# Redesigning a nanobody against tomato ribonuclease LX

The target is intracellular ribonuclease LX (RNALX) from Solanum lycopersicum.

Target sequence: SQDFDFFYFVQQWPASYCDTRRSCCYPTTGKPDEDFSIHGLWPNYKDGKWPQNCDRESSLDESEFSDLISTMEKNWPSLACPSSDGLKFWSHEWLKHGTCSALNQHAYFQTALDFKTKSNLLQNLNNAGIKPRNGDYYGVESIKKAIEKGVGHTPFIECNVDSQGNHQLYQVYLCVDSSASKFIDCPIFPHGGKCGSKIEFPSFSTNDDHDEF

Starting nanobody, numbered sequentially along the chain: DVQLVESGGGLVQPGGSLRLSCVASGFTFSSYAMGWVRQAPGKGLEWVSDISSGGSTGYADSVKGRFAISRDNAKNTLYLQMNRLKPEDTAVYYCAKEYDSSGWYYPDAFDIAGQGTQVTVSS

Here is the predicted structure of the unmutated complex.
Amino acid sequence: SQDFDFFYFVQQWPASYCDTRRSCCYPTTGKPDEDFSIHGLWPNYKDGKWPQNCDRESSLDESEFSDLISTMEKNWPSLACPSSDGLKFWSHEWLKHGTCSALNQHAYFQTALDFKTKSNLLQNLNNAGIKPRNGDYYGVESIKKAIEKGVGHTPFIECNVDSQGNHQLYQVYLCVDSSASKFIDCPIFPHGGKCGSKIEFPSFSTNDDHDEF
Amino acid sequence: DVQLVESGGGLVQPGGSLRLSCVASGFTFSSYAMGWVRQAPGKGLEWVSDISSGGSTGYADSVKGRFAISRDNAKNTLYLQMNRLKPEDTAVYYCAKEYDSSGWYYPDAFDIAGQGTQVTVSS
């Protein structure tokens, strides 16, 4: 039984994933677009606890979502090293989170793709003059307001730290109702996030030292 | 394959102490953040504590000041010192390894791989 209260829908900024001391590896399909990409769609309880691995026997079956693979390669890339396709990452997200969602594999992946489109994060930020640009800083509250204006719900902003020690926009959390039909106000926000009042929004660069090819 | 083997649980009275251990293999232990999550009977998983590869620690509010996480990279071992235990700490405790996407926020930040160790706090 998958009795949960809501989903976190989480997107990450690839440049912020890649410019830390750990670096990253581009997928075999090439460098991701300069856009937010899907991290996952995660069942949660409103008390801050969560389920996971709700069916350890339900392995990823590519034939169940083969029509989505092209779109997922673009919108749900893996940046883990060594370079590969997305199947290992998608298998992790399915086994850990998707099996608890009450959705089948096709519906699970399709739903996350639909919510990325609906959230329209990069455009919503751009409409407020917030654009990826190395060396520029943006107010965290301005980022939240730009997204809220477009989506109708306040996001949670997670920051990470680049190799120079600067805080930057890393992940954006939005909440989705338990039937996976619409964005909702988050019943609870995640712990941490460690953003200062102003943070970077980095661009991608071909001269990044996070390339390992 | 990643292996995480938890131990040190047991039955203890309220106010008592336990020290949990987790022996890791199958990956470069010193390169990853590690953590503890717990699951009380009939409840979801709950983040307890984590420690970065560089030794920076974090704690859930419910355990701050009572629990202390540490690691010994030479022994590939993670520890959780639990003091002033309460009945509310009763749970299976799992050792968790940082997932490569480097998020620090649950539920996706850390993966469990072991069977856990039972902690029961009862008078």
């Amino acid at each position: 039984s998958q009795d949960f209260d809501f989903f976190y829908f989480v997107q990450q900024w690839p440049a912020s994933y890649c410019d830390t001391r750990r670096s990253c590896c581009y997928p075999t399909t090439g460098k991701p677009d300069e856009d937010f990409s899907i991290h996952g769609l995660w069942p949660n309880y409103k008390d801050g606890k969560w389920p996971q691995n709700c069916d350890r026997e339900s392995s990823l079956d590519e034939s169940e979502f083969s029509d989505l693979i092209s779109t997922m390669e673009k919108n749900w890339p893996s940046l883990a090293c060594p370079s590969s396709d997305g199947l290992k990452f998608w298998s992790h997200e399915w086994l850990k989170h998707g099996t608890c969602s009450a959705l089948n594999q096709h519906a699970y992946f399709q739903t996350a793709l639909d919510f990325k489109t609906k959230s329209n994060l990069l455009q919503n930020l751009n409409n407020a003059g917030i654009k990826p640009r190395n060396g520029d800083y943006y107010g965290v509250e301005s980022i939240k307001k730009a997204i809220e204006k477009g989506v109708g719900h306040t996001p949670f902003i997670e920051c990470n730290v680049d190799s120079q020690g600067n805080h930057q926009l890393y992940q954006v959390y939005l909440c989705v109702d338990s039937s996976a039909s619409k964005f909702i106000d988050c019943p609870i926000f995640p712990h941490g996030g460690k953003c200062g009042s102003k943070i970077e929004f980095p661009s991608f660069s071909t001269n990044d030292d996070h390339d390992e090819f | 394959d990643v292996q995480l083997v938890e131990s040190g649980g047991g039955l203890v009275q309220p106010g008592g102490s336990l020290r949990l251990s987790c022996v890791a293999s199958g990956f470069t232990f010193s390169s990853y953040a590690m953590g503890w999550v717990r699951q009380a009977p009939g409840k979801g998983l709950e983040w307890v504590s984590d420690i970065s590869s560089g030794g920076s620690t974090g704690y859930a509010d419910s355990v701050k000041g009572r629990f202390a996480i540490s690691r010994d990279n030479a022994k590939n071992t993670l520890y959780l010192q639990m003091n002033r235990l309460k009945p509310e700490d009763t749970a299976v405790y799992y050792c968790a390894k940082e997932y490569d996407s480097s998020g620090w926020y649950y539920p996706d930040a850390f993966d469990i791989a072991g069977q856990g160790t039972q902690v029961t706090v009862s008078s």

Every structure here is predicted, and every verdict on binding is computed from those structures rather than measured.

1. Q: Is the Ser56Tyr variant predicted to hold on to the target more tightly? A: Seemingly not; its grip probably loosens. Position 56, in the binder's CDR2 loop, makes no stable contact as serine or tyrosine. Elsewhere, binder Asp108 trades its salt bridge with target Lys96 for a backbone hydrogen bond, while binder Tyr99 and Tyr105 leave target Phe89 and Glu158, respectively. Any cost appears indirect. The starting design remains the baseline.

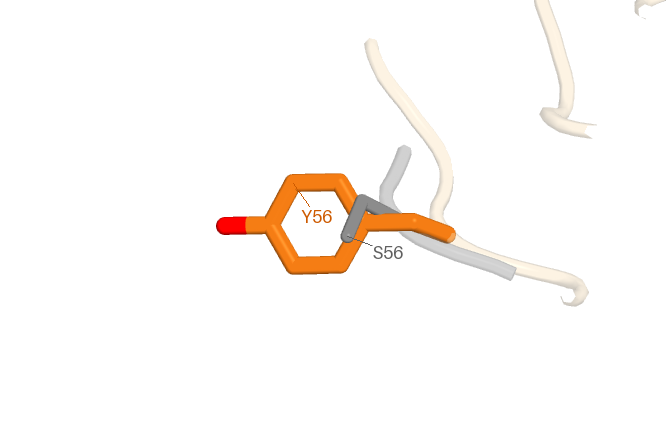
Ser56Tyr, with the old side chain gray and the new one orange; target residues, blue in these close-ups, are too distant to appear here. These views use one predicted model apiece and draw its polar contacts as dashes; the text goes by what most predictions agree on, which may be fewer bonds.

2. Q: If the binder carried Ala33Asp, would its modelled binding get stronger? A: No, it would stay about the same. Neither residue at this CDR1 position engages the target. Binder Trp104 picks up target Glu158 and Gly192, while binder Tyr105 exchanges target Glu158 and His191 for Tyr8. Gains and losses may roughly cancel, and the baseline stands.

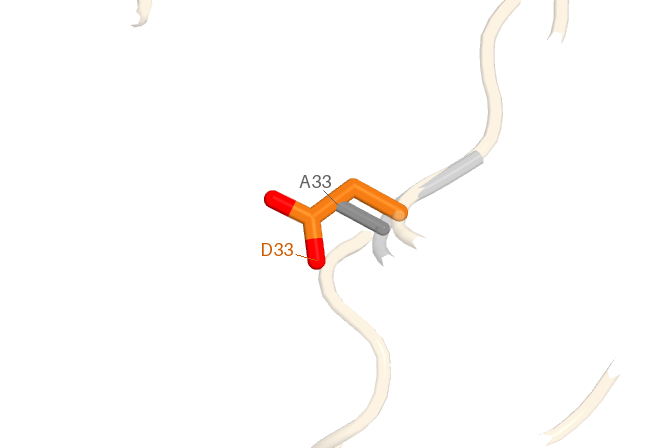
Ala33Asp, with no target residue near enough to draw.

3. Q: What does Tyr105Phe do to the predicted strength of the complex? A: It weakens it greatly. In the binder's CDR3 loop, Tyr105 lies against target Glu158 and the stretch from Pro190 to Gly193, hydrogen bonding to the Gly193 backbone. Phenylalanine lacks only the hydroxyl, yet keeps none of these contacts. The binder shifts, and its Glu98 loses a salt bridge with target Arg22. A polar group may help seat this ring, so the baseline keeps tyrosine.

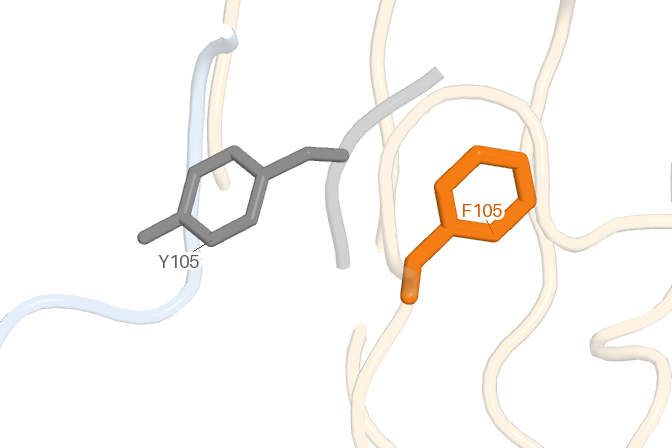
Tyr105Phe, with the old binder overlaid on the new pose and no target residue within drawing range.

4. Q: Is the Glu98Gly variant expected to grip the target more tightly? A: Seemingly not; its grip loosens. Glycine removes the salt bridge from the start of CDR3 to target Arg22. The binder moves, its Tyr99 leaves target Phe89 and His92, and its Asp100 loses a backbone hydrogen bond to target Tyr17. The charge pair plausibly anchors the loop, though glycine's flexibility could also contribute. Glu98 stays.

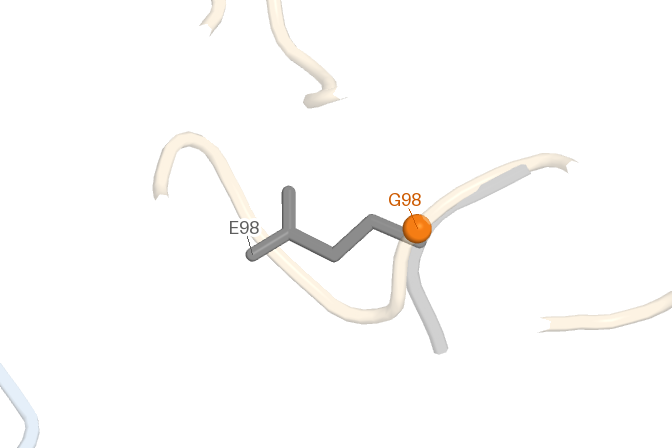
Glu98Gly, with the old binder overlaid on the new pose and no target residue close enough to show.

5. Q: If the binder carried Ser102Tyr, would its computed binding get stronger? A: No, binding would stay about the same. Ser102, in CDR3, only grazes target Arg22 and Tyr170. Tyrosine forms a hydrogen bond to Tyr170, but through its backbone, and the ring finds no steady packing. The added bulk seems to go unused, and the replacement is dropped.

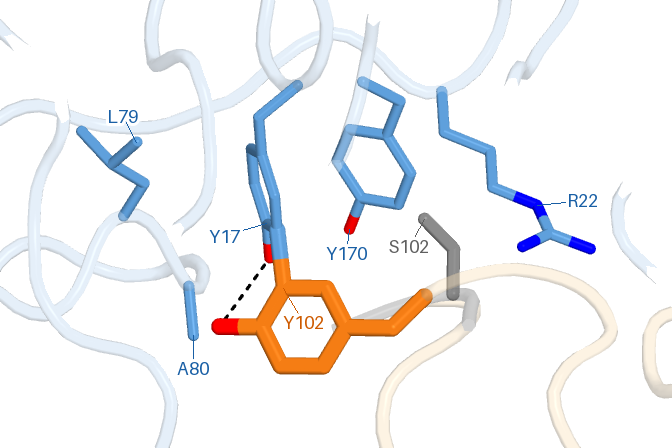
Ser102Tyr beside target Tyr17, Arg22, Leu79, Ala80 and Tyr170.

6. Q: What does Lys64Glu + Tyr105Trp + Tyr106Thr do to the modelled strength of the complex? A: It strengthens it slightly, giving a new baseline. Framework position 64 has no lasting contact before or after. Binder Trp105 merely brushes target His191 where tyrosine packed broadly, and binder position 106 gives up target Trp50 for a light touch on Glu158 and Tyr173. The salt bridge from binder Asp108 to target Lys96 also goes. These contacts do not explain the gain, and no single replacement can claim it.

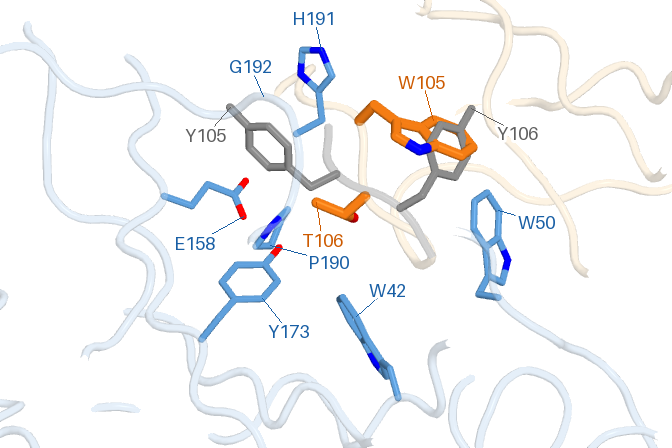
Tyr105Trp + Tyr106Thr among target Trp42, Trp50, Glu158, Tyr173 and Pro190 to Gly192.

7. Q: Does the Glu64Lys + Trp105Tyr + Thr106Phe variant hold on more tightly in the prediction? A: Seemingly not; its grip stays similar. Binder Lys64 remains out of contact. The restored Tyr105 nestles against target Tyr8, Trp42, Tyr173 and Pro190 and hydrogen bonds to Asn44, while binder Phe106 reaches target Trp50. These contacts look richer than the glancing ones they replace, yet bring no clear advantage. The baseline is unchanged.

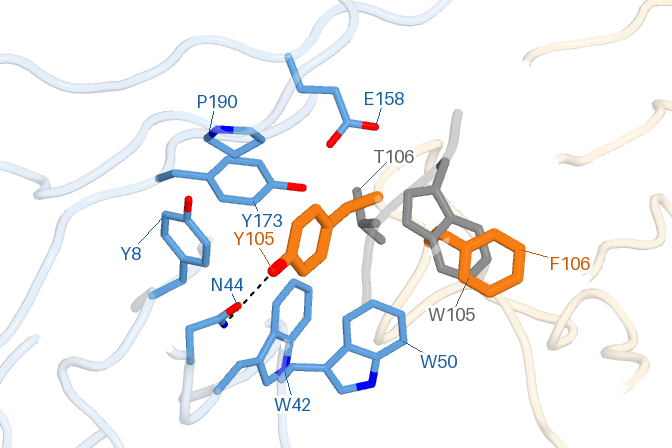
Trp105Tyr + Thr106Phe with target Tyr8, Trp42, Asn44, Trp50, Glu158, Tyr173 and Pro190.

8. Q: If the binder carried Asp100Leu + Trp104Lys + Phe110Gln, would its predicted binding get stronger? A: No, it would weaken sharply. In the baseline, binder Asp100 and Phe110 make backbone hydrogen bonds to target Tyr17 and Lys96, respectively, and binder Trp104 rests on target Gly193. The new design cannot be placed reliably on the target. Losing aromatic side chains might disturb the shape of CDR3, but the individual effects cannot be separated. None of the replacements is kept.

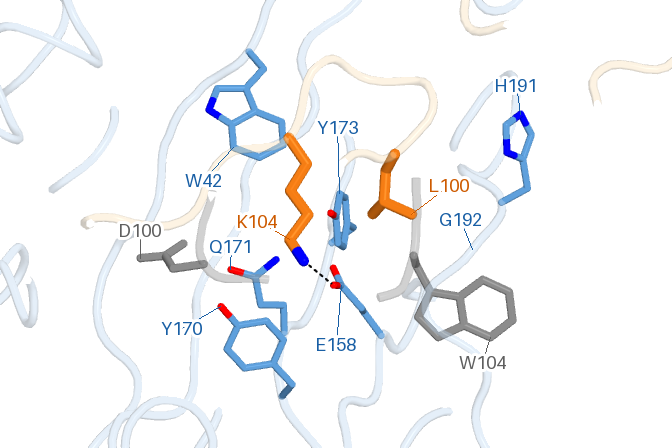
Trp104Lys + Asp100Leu, with the old binder overlaid on the new pose, near target Trp42, Glu158, Tyr170, Gln171, Tyr173, His191 and Gly192.

9. Q: What does Asp100Tyr + Ser101Gly do to the computed strength of the complex? A: It strengthens it. Where binder Asp100 offered a backbone hydrogen bond to target Tyr17, tyrosine packs against target Tyr17, His39 and Phe89. Binder position 101 loses its backbone hydrogen bond to target Arg22, while binder Asp108 regains its salt bridge with target Lys96. A neutral residue may suit this aromatic patch better than a carboxylate, and glycine may help the loop settle. The pair enters the baseline together.

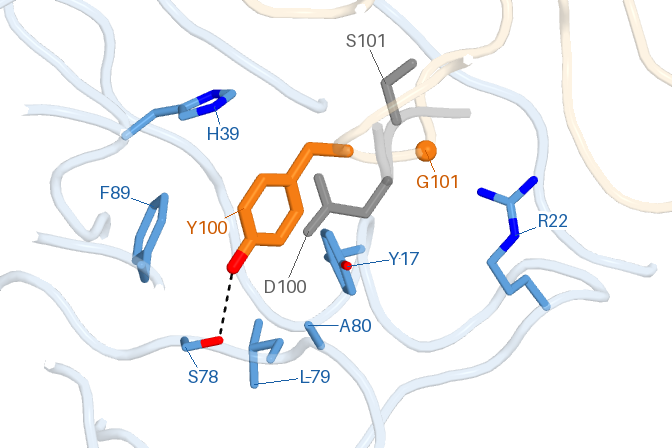
Asp100Tyr + Ser101Gly with target Tyr17, Arg22, His39, Ser78 to Ala80 and Phe89.

10. Q: Is the Tyr100Gln variant predicted to hold the target more tightly? A: Seemingly not; its grip is much the same. Glutamine still lies against target Tyr17 and Phe89, though not His39. Binder Tyr99 and Gly101 gain hydrogen bonds to target His92 and Tyr170, respectively, which may compensate. A ring therefore seems optional at position 100, although the baseline retains tyrosine.

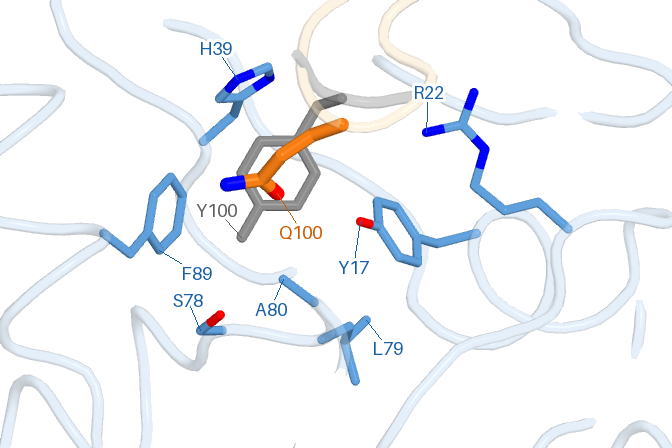
Tyr100Gln beside target Tyr17, Arg22, His39, Ser78 to Ala80 and Phe89.

11. Q: If the binder carried Gly103Ser, would its modelled binding get stronger? A: No, it would hardly change. Gly103, midway along CDR3, has no steady partner, whereas serine hydrogen bonds to target Glu158. Binder Trp105 also gains packing against target Phe156 and Glu158. A new hydrogen bond must repay the cost of displacing water, which may limit its value here. Glycine stays.

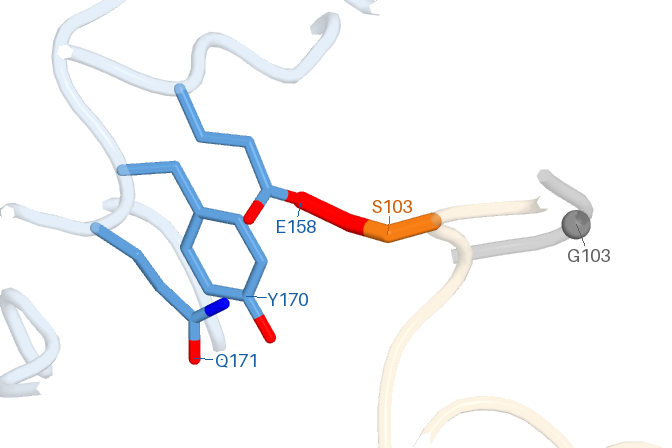
Gly103Ser, with the old binder overlaid on the new pose, near target Glu158, Tyr170 and Gln171.

12. Q: What does Thr106Ser do to the predicted strength of the complex? A: It strengthens it slightly, and serine joins the baseline. Binder Thr106 leans on target Tyr173, while serine, a methyl group smaller, only skims target Trp42 and Tyr173. With less direct packing and nothing gained elsewhere, the contacts leave this small improvement unexplained.

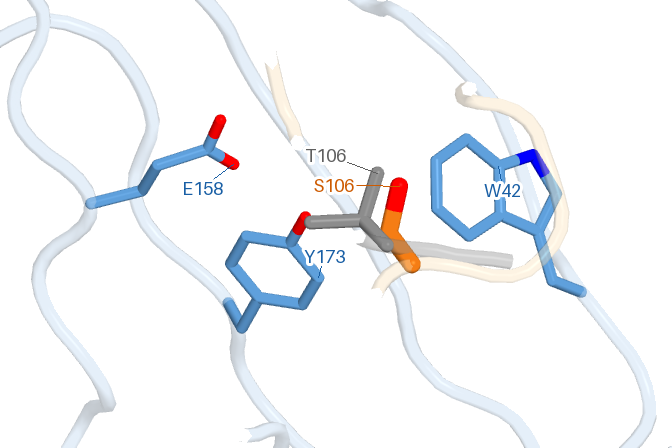
Thr106Ser with target Trp42, Glu158 and Tyr173.

13. Q: Is the Trp105Leu variant expected to hold on more tightly? A: Seemingly not; its grip loosens. Leucine packs against target Glu158, where tryptophan only brushed His191. However, despite gains at binder Tyr32 and Tyr99, binder Tyr100 leaves target His39 and binder Pro107 loses its backbone hydrogen bond to target Lys96. A large ring bearing a polar group may help position the wider loop, which would also fit the phenylalanine result. Trp105 is retained.

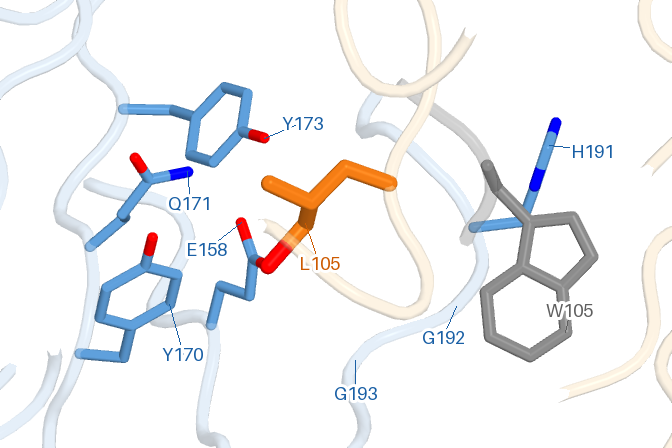
Trp105Leu near target Glu158, Tyr170, Gln171, Tyr173 and His191 to Gly193.

14. Q: If the binder carried Asp50Tyr, would its computed binding get stronger? A: Yes, slightly. Binder position 50, at the base of CDR2, makes no stable target contact with either side chain. Binder Trp105, however, now packs against target Glu158 and Gly193. The effect looks indirect, perhaps through a change in how CDR3 rests on the nanobody's body. This design becomes the baseline.

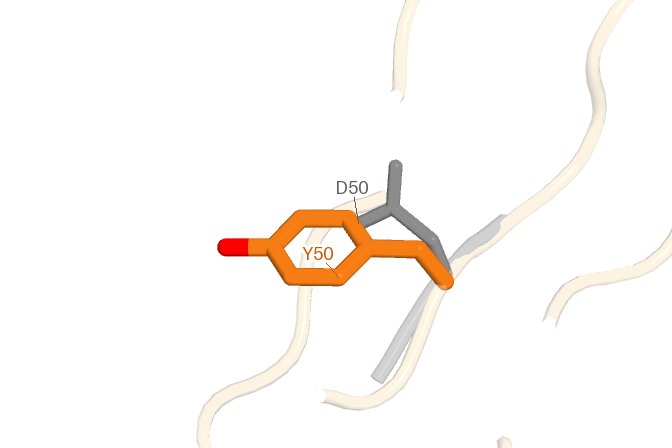
Asp50Tyr, with no target residue near enough to appear.

15. Q: What does Ser31Glu + Trp104Tyr do to the modelled strength of the complex? A: Nothing notable. In CDR1, glutamate grazes target Arg22 just as serine does, forming no salt bridge despite the opposite charges. Binder position 104 loses its faint contact with target His191, while binder Tyr100 gains packing and a hydrogen bond with target Gln12. Both replaced positions seem peripheral, and the baseline stands.

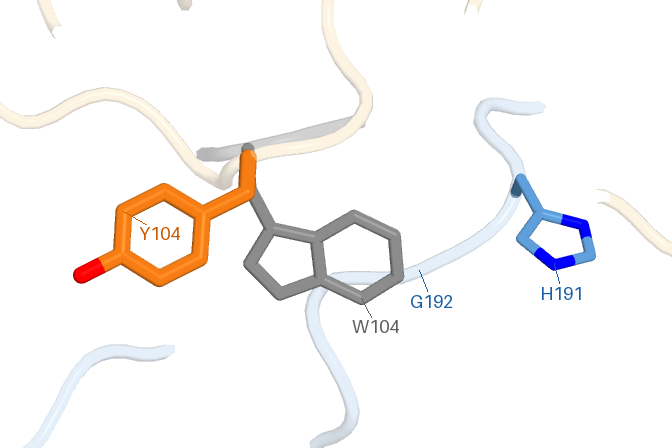
Trp104Tyr, from the paired replacement, beside target His191 and Gly192.

16. Q: Does Trp104Tyr alone give a tighter predicted hold? A: Seemingly not; the grip stays similar. The light touch on target His191 again disappears. Binder Trp47 gains packing against target Trp50, and binder Tyr100 swaps a hydrogen bond to the target Leu79 backbone for one to Gln12. The matching outcome suggests that Ser31Glu was hiding neither a benefit nor a penalty. Trp104 stays.

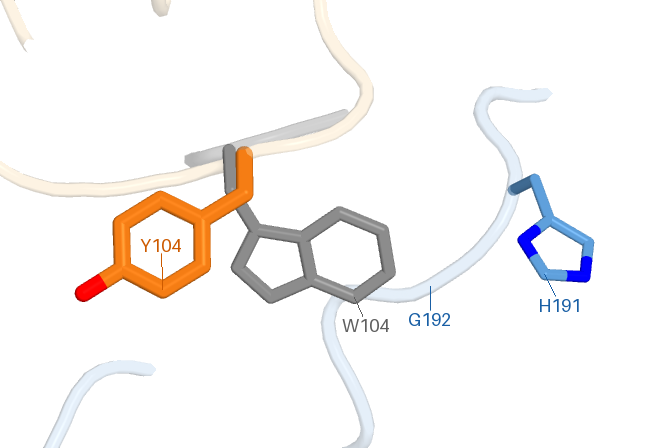
Trp104Tyr on its own, beside target His191 and Gly192.

17. Q: If the binder carried Gly103His, would its predicted binding get stronger? A: No, it would stay about the same. In this baseline, binder Gly103 already hydrogen bonds to target Glu158 through its backbone. Histidine bonds to target Glu158 and the Cys159 backbone, and packs against both residues and Gly193. Meanwhile, binder Tyr100 gives up target Leu79 and Phe89 while gaining Gln12, so the changes may offset each other. The baseline keeps glycine.

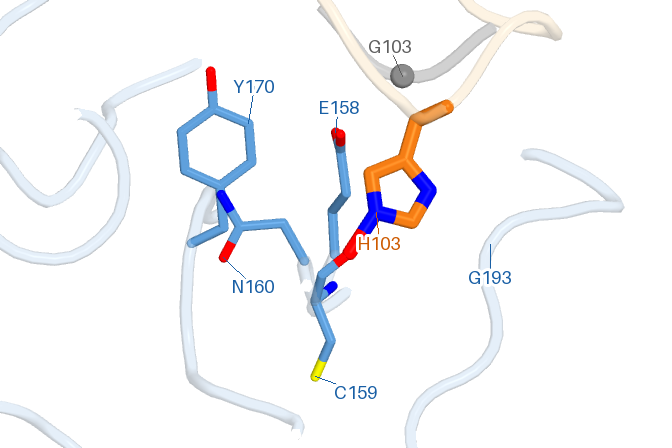
Gly103His with target Glu158, Cys159, Asn160, Tyr170 and Gly193.

The best overall is design 14, which carries Asp50Tyr + Lys64Glu + Asp100Tyr + Ser101Gly + Tyr105Trp + Tyr106Ser. It is predicted to bind far better than the starting nanobody, and its interface is modelled with confidence.

Final sequence: DVQLVESGGGLVQPGGSLRLSCVASGFTFSSYAMGWVRQAPGKGLEWVSYISSGGSTGYADSVEGRFAISRDNAKNTLYLQMNRLKPEDTAVYYCAKEYYGSGWWSPDAFDIAGQGTQVTVSS

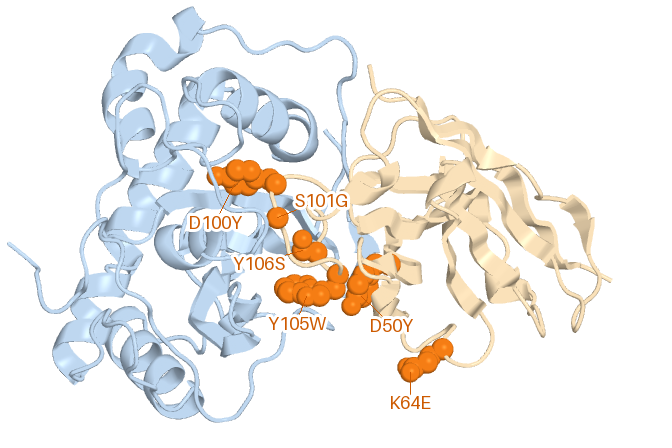
The final complex, with the target pale blue, the binder pale orange and side chains that differ from the start as orange spheres.

The predictions favor an interface carried mainly by CDR3, with acidic side chains facing the target's basic ones. Binder Glu98 pairs with target Arg22, while binder Asp108 and Asp111 pair with target Lys96 and hydrogen bond to nearby target histidines. Binder Pro107 rests on target Trp42 and Trp50, and framework Leu45 adds packing and a backbone hydrogen bond with target Trp50. Of these binder positions, only 98 is tested by a replacement.

At binder position 100, the predictions favor a neutral side chain that reaches target Tyr17 and Phe89, with tyrosine or glutamine serving alongside Gly101. At 105, they favor a ring with a polar group, tryptophan or tyrosine, near target Glu158 and the Pro190 to Gly193 loop. Serine has a slight edge over threonine at binder position 106, as does tyrosine over aspartate at 50.

The changes to avoid are glycine at 98, phenylalanine or leucine at 105, the combination Asp100Leu + Trp104Lys + Phe110Gln, and probably tyrosine at 56. Larger side chains at 102 and 103 are tolerated but bring no predicted gain, even when they add contacts, so each replacement is best judged by how the whole loop sits on the target.